Scientist: The target is a RES domain-containing protein from Bacteroidota: MAYSIIEQQTLDIDVFFKDRVKYIHVASAGGSLPKVISENDINNNAFSIFVESLPSLFEIEINPNLVDLIDLNPNDVDMYLADFVKMAKKGFYSYDKTQLGSFDNRFFHLVARPKGQNRLSIKNNINLLTIDNNLPDDFKQFNLFKFCKKGL

The starting binder is a nanobody: EVQLVESGGGLVQAGDSLRLSCTASGRTSSIKLVAWFRQAPGKEREFVSVIILSSGSTDYADSVRGRFSISADSAKNTVYLQMNSLKPEDTAVYYCAVTRFPVEDDEEDEGAYKHWGQGTQVTVSS

Where do they meet?

Colleague: Mostly along the nanobody's CDR3, with some contact from CDR1. Numbering each chain sequentially, the site includes the target's N63 to D71, the region around F107, and the stretch from D138 to K146. The structures and outcomes here are all computed predictions, based on how a model scores the interface, and none is measured.

Scientist: What does R100L do in CDR3?

Colleague: Predicted affinity rises. The binder's arginine lies against the target's D68, hydrogen-bonds to its backbone and forms a salt bridge with D71, whereas leucine only grazes D68. The binder's R27 also trades its salt bridge with D71 for a hydrogen bond to the D68 backbone. The contacts don't readily explain the gain, but R100L joins the parent sequence, the best design so far and the basis for each comparison.

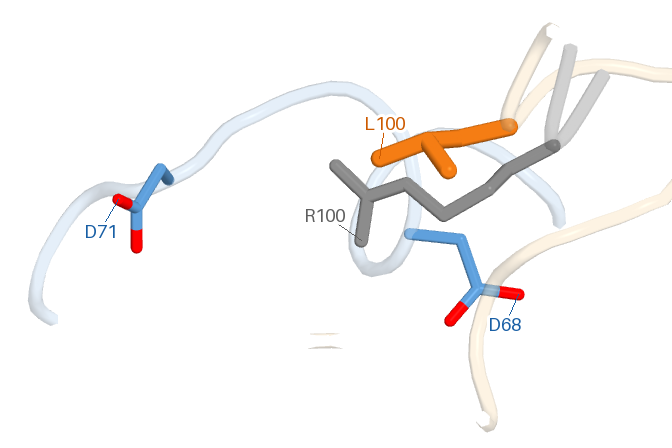
R100L near the target's D68 and D71, with the old side chain gray, the new one orange and target residues blue. These views use one predicted model apiece and draw its polar contacts as dashes; the description keeps to bonds found in a majority of the models.

Scientist: How about S30D, in CDR1?

Colleague: That design is inferior by the score. Serine touches the target's D68 and hydrogen-bonds to it. Aspartate loses the bond and puts one negative charge beside another, so repulsion is a likely cause. S30 stays.

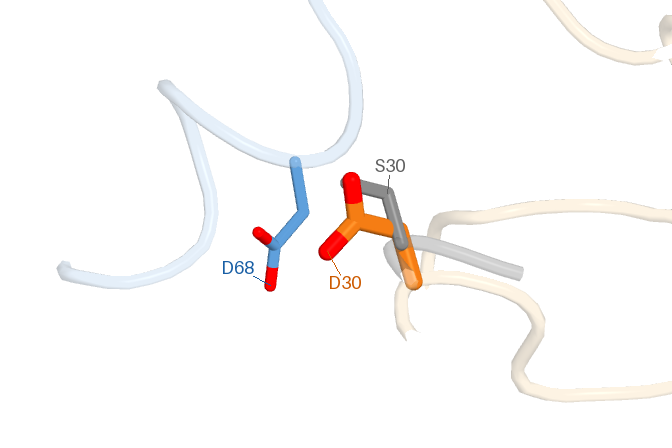
S30D beside the target's D68.

Scientist: Back in CDR3, what happens with A112Y?

Colleague: It is predicted to be very harmful. Alanine rests on the target's F107 while its backbone hydrogen-bonds to Q141. With tyrosine, the model cannot place the binder reliably, so there are no new contacts to trust. The ring may be too bulky there.

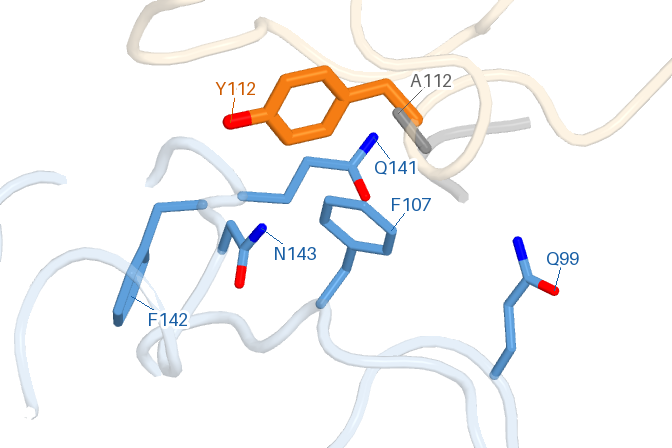
A112Y with the target's Q99, F107, Q141, F142 and N143.

Scientist: And F101Y, in the same loop?

Colleague: Predicted affinity falls sharply. Phenylalanine nestles among the target's N65, L66, L69, H109, K140 and Q141, with a backbone hydrogen bond to Q141. Tyrosine adds only a hydroxyl, yet the resulting pose is too uncertain to interpret. The parent sequence keeps F101.

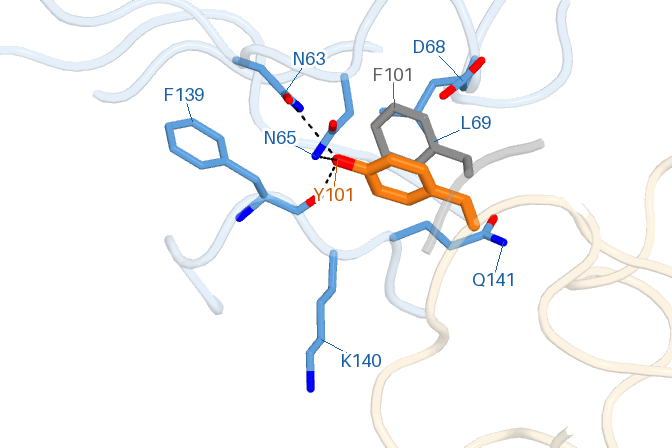
F101Y among the target's N63, N65, D68, L69, F139, K140 and Q141.

Scientist: What comes of E104Y, further along CDR3?

Colleague: The design is predicted to bind more tightly. Glutamate touches the target's P136 but sits close to the similarly charged D138. Tyrosine removes that pairing and spreads over P136, D138, F142 and F147, keeping the backbone-to-backbone hydrogen bond with Q141. Less repulsion and more nonpolar packing probably outweigh the loss of a salt bridge between the binder's K32 and the target's D68. The parent sequence now carries R100L and E104Y.

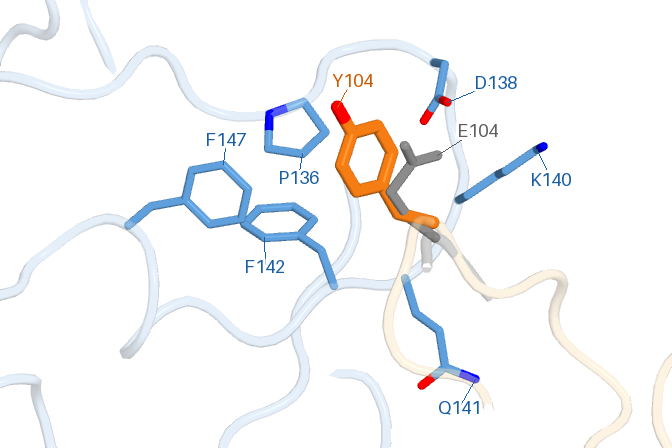
E104Y with the target's P136, D138, K140, Q141, F142 and F147.

Scientist: How does F101Y fare on this new parent sequence?

Colleague: It is far inferior by the score. This time there is a pose to read. Tyrosine keeps much of phenylalanine's packing, exchanges the target's L66 and T98 for L69, and hydrogen-bonds to N63 and the F139 backbone. The binder's K32 also regains its salt bridge. Perhaps the new bonds don't repay the cost of taking a hydroxyl out of water and fitting it into this pocket.

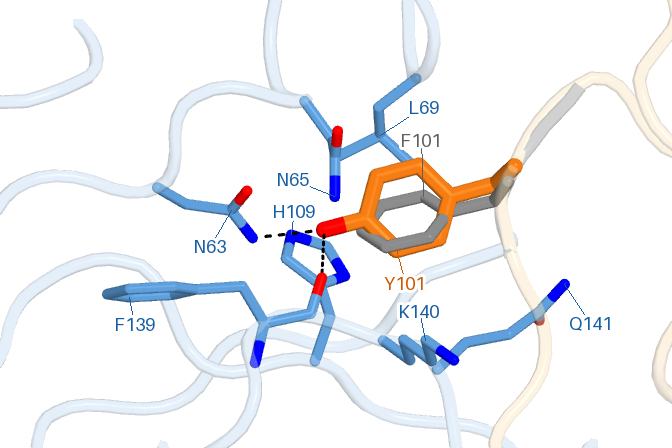
F101Y with the target's N63, N65, L69, H109, F139, K140 and Q141.

Scientist: What about Y104S?

Colleague: Predicted affinity falls. Serine preserves the backbone bond to the target's Q141 but loses all the packing on P136, D138, F142 and F147. Since serine is also uncharged, this suggests tyrosine offers more than relief from repulsion. Y104 stays.

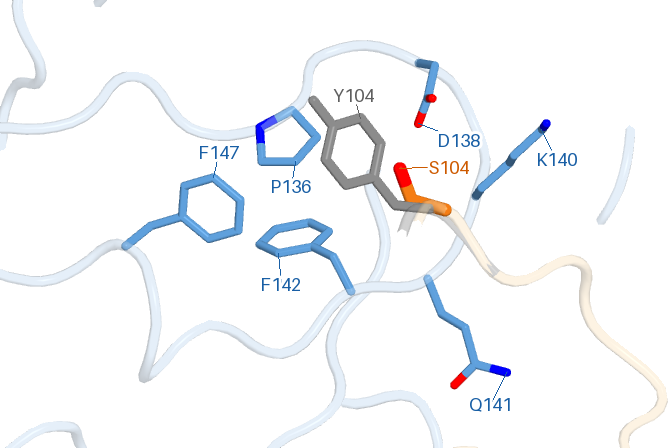
Y104S with the target's P136, D138, K140, Q141, F142 and F147.

Scientist: What does the model make of F101V?

Colleague: It predicts weaker binding. Valine touches only the target's D68 and L69, giving up phenylalanine's contacts, including the backbone bond to Q141. The binder's P102 also loses touch with the target's N65, and Y104 with D138. A short, branched side chain seems unable to fill the pocket and keep the loop seated.

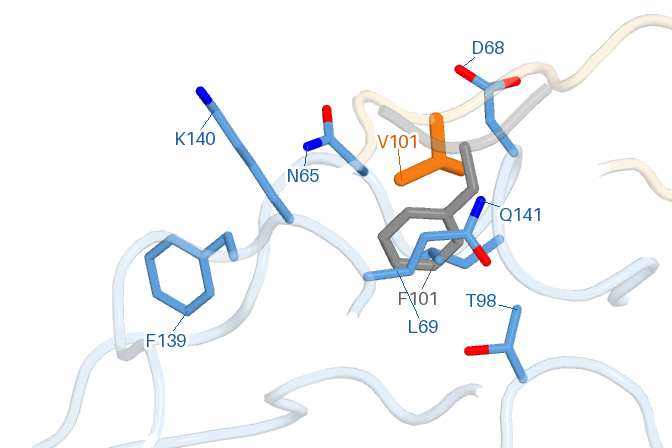
F101V with the target's N65, D68, L69, T98, F139, K140 and Q141.

Scientist: And D106G, also in CDR3?

Colleague: That edit is predicted to be harmful. Aspartate lies against the target's F107 and K146 and forms a salt bridge with the lysine. Glycine just brushes F107, and the binder's Y104 loses contact with the target's D138. Losing the charge pair is a plausible cause, and glycine may also loosen the loop.

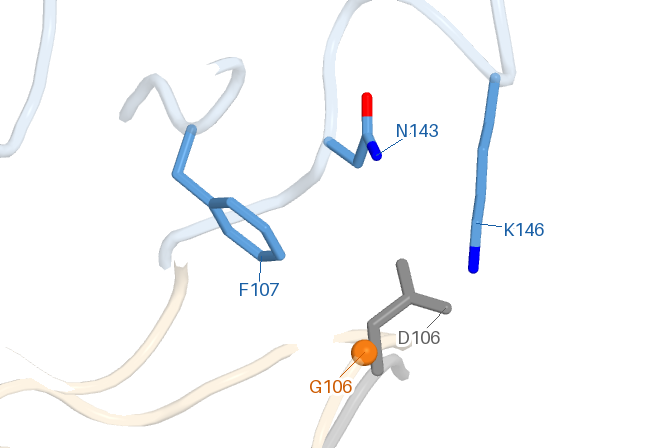
D106G near the target's F107, N143 and K146.

Scientist: How does D109Y turn out in that loop?

Colleague: Predicted affinity drops steeply. The binder's aspartate rests against the target's F107, where a second ring might seem welcome, but tyrosine yields no dependable pose. Crowding or a changed loop shape could be responsible, though the contacts cannot tell us. D109 is retained.

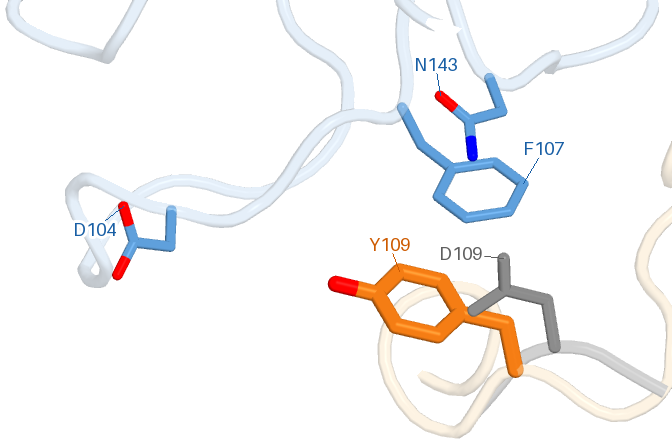
The binder's D109Y with the target's D104, F107 and N143.

Scientist: What is the effect of Y104F?

Colleague: The design is inferior by the score. Phenylalanine still covers the target's P136, F142 and F147 and keeps the backbone bond to Q141, but no longer reaches D138. The binder's F101 also loses contact with the target's T98. Tyrosine's hydroxyl therefore seems useful here, perhaps as a polar edge facing D138, although no hydrogen bond from it is predicted.

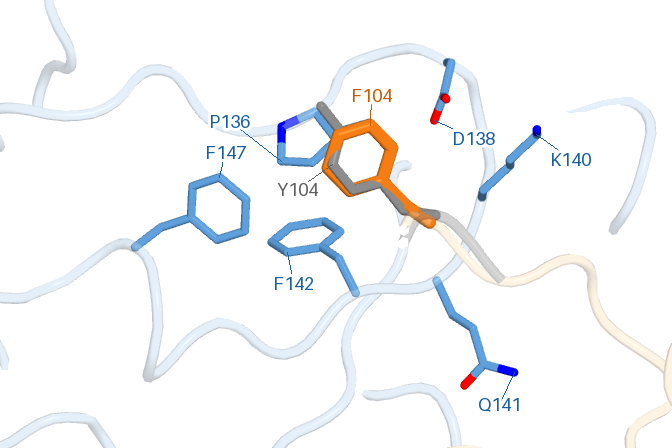
Y104F with the target's P136, D138, K140, Q141, F142 and F147.

Scientist: What about F101H?

Colleague: It is predicted to bind much more weakly. Histidine keeps the contacts with the target's H109, K140 and Q141, picks up L69 and hydrogen-bonds to the F139 backbone, but loses N65, L66 and T98. As with tyrosine, a polar ring gains hydrogen bonding and still fares badly, which suggests this pocket prefers a nonpolar occupant.

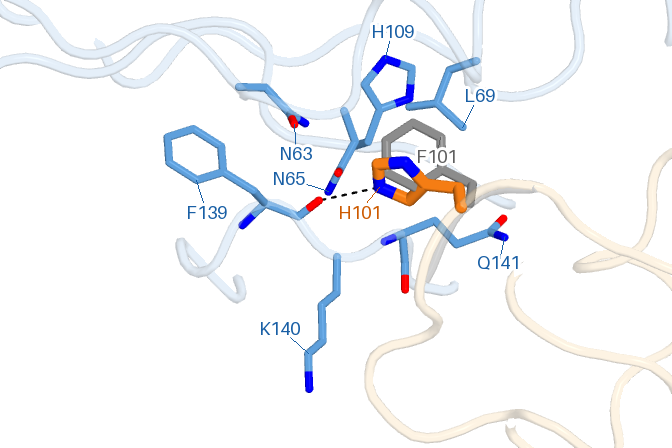
F101H with the target's N63, N65, L69, H109, F139, K140 and Q141.

Scientist: How does Y104N compare?

Colleague: Predicted affinity falls. Asparagine hydrogen-bonds to the target's D138, touches K140 and holds the backbone bond to Q141, but leaves P136, F142 and F147. Taken with serine and phenylalanine, this suggests the position is best served by a broad ring and a polar tip together.

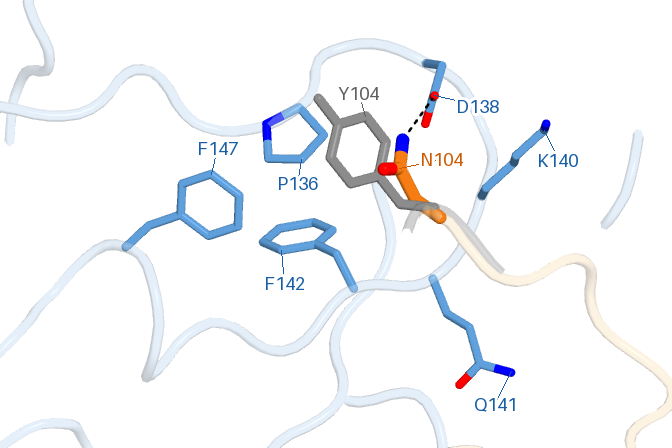
Y104N with the target's P136, D138, K140, Q141, F142 and F147.

Scientist: What does A112Y do now that Y104 is present?

Colleague: It is predicted to be harmful here too. Tyrosine contacts the target's F107, Q141 and F142, but alanine's backbone bond to Q141 is gone. The binder's D106 stops packing against the target's F107 and K146, and G111 loses its backbone bond to N105. New salt bridges, from the binder's K32 and D109 to the target's D68 and R106 respectively, don't compensate. The larger residue appears to push its neighbours out of place, so A112 stays.

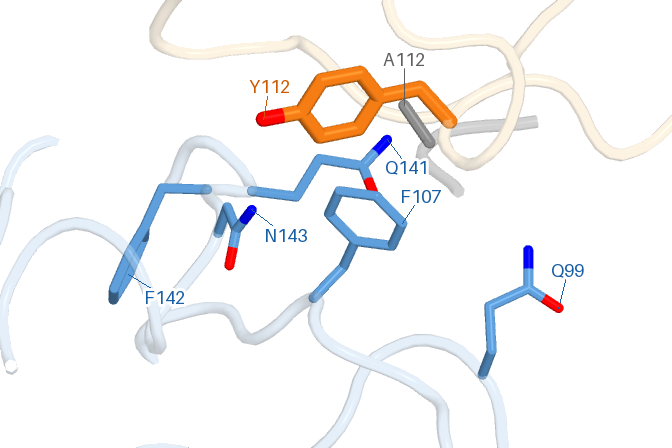
A112Y with the target's Q99, F107, Q141, F142 and N143.

Scientist: And D106A?

Colleague: By the score, it is far inferior. Alanine still touches the target's F107, but both the packing and the salt bridge with K146 disappear. The binder's Y104 again loses the target's D138, while the binder's D109 gains a hydrogen bond to N143. Alanine and glycine both remove the charge, pointing to the K146 pairing as important. The contacts leave it unclear why alanine costs more.

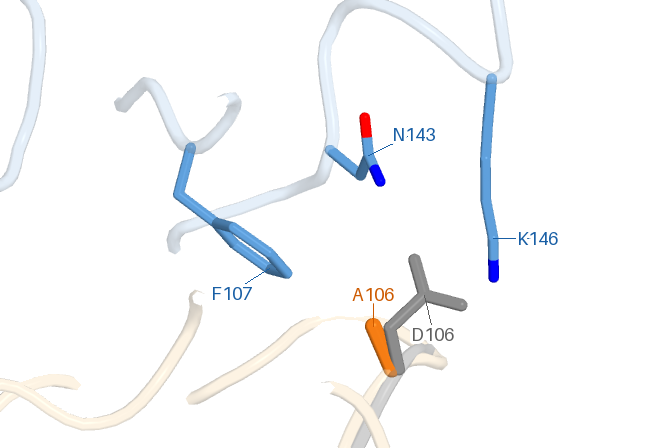
D106A near the target's F107, N143 and K146.

Scientist: What happens with F101L?

Colleague: It is predicted to be harmless, scoring about level with the parent sequence. Leucine keeps the target's N65, H109 and Q141, including the backbone bond, and adds L69 while losing L66, T98 and K140. Aromaticity thus seems optional, provided the side chain is nonpolar and reaches further than valine. With no clear gain, F101 stays.

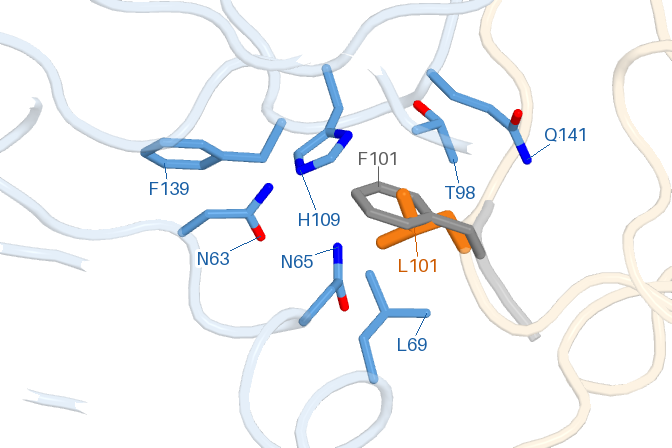
F101L with the target's N63, N65, L69, T98, H109, F139 and Q141.

Scientist: What about T99N, near the start of CDR3?

Colleague: Predicted affinity falls a long way. Threonine hydrogen-bonds to the target's Q141, whereas asparagine hardly reaches it. Both are polar, so the exact position of the bonding group probably matters. The binder's K32 regains its salt bridge with the target's D68, as in several other inferior designs, so that bridge is a poor guide to the outcome. T99 is kept.

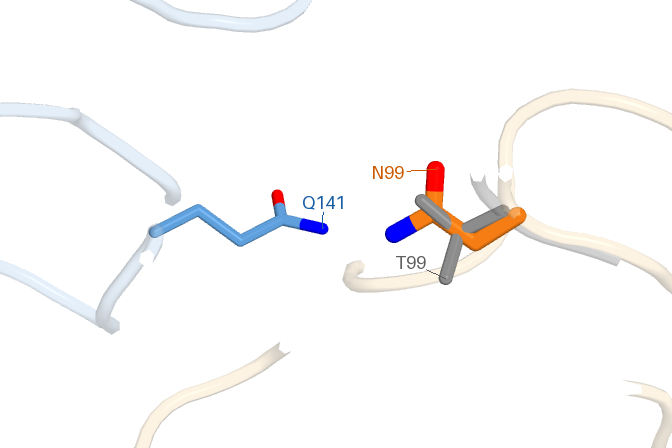
T99N beside the target's Q141.

Scientist: Which design is best overall?

Colleague: The one carrying R100L and E104Y. It is predicted to bind much more tightly than the starting nanobody, and its interface is modelled with confidence.

Its sequence is: EVQLVESGGGLVQAGDSLRLSCTASGRTSSIKLVAWFRQAPGKEREFVSVIILSSGSTDYADSVRGRFSISADSAKNTVYLQMNSLKPEDTAVYYCAVTLFPVYDDEEDEGAYKHWGQGTQVTVSS

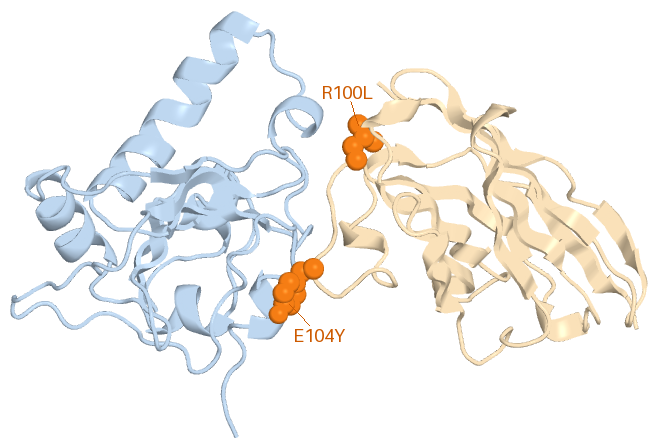
The whole final complex, with the target pale blue, the binder pale orange and the side chains that differ from the start as orange spheres.

Scientist: So what does this target want from a binder?

Colleague: The predictions favor a CDR3 arranged around the target's Q141, which hydrogen-bonds to the binder's T99 and to the backbone at 101, 102, 104 and 112. They favor a sizeable nonpolar side chain at binder position 101, either phenylalanine or leucine, and tyrosine at 104 to cover the target's P136, D138, F142 and F147. Aspartate suits 106, opposite the target's K146. Threonine is preferred to asparagine at 99, leucine to arginine at 100, and a small alanine to tyrosine at 112.

They disfavor polar rings or a short side chain at 101, tyrosine at 109 or 112 beside the target's F107, removing the charge at 106, and acidic residues next to the target's D68 or D138. An extra hydrogen bond or salt bridge is no reason by itself to expect tighter binding, especially when the edit disturbs the loop's existing packing.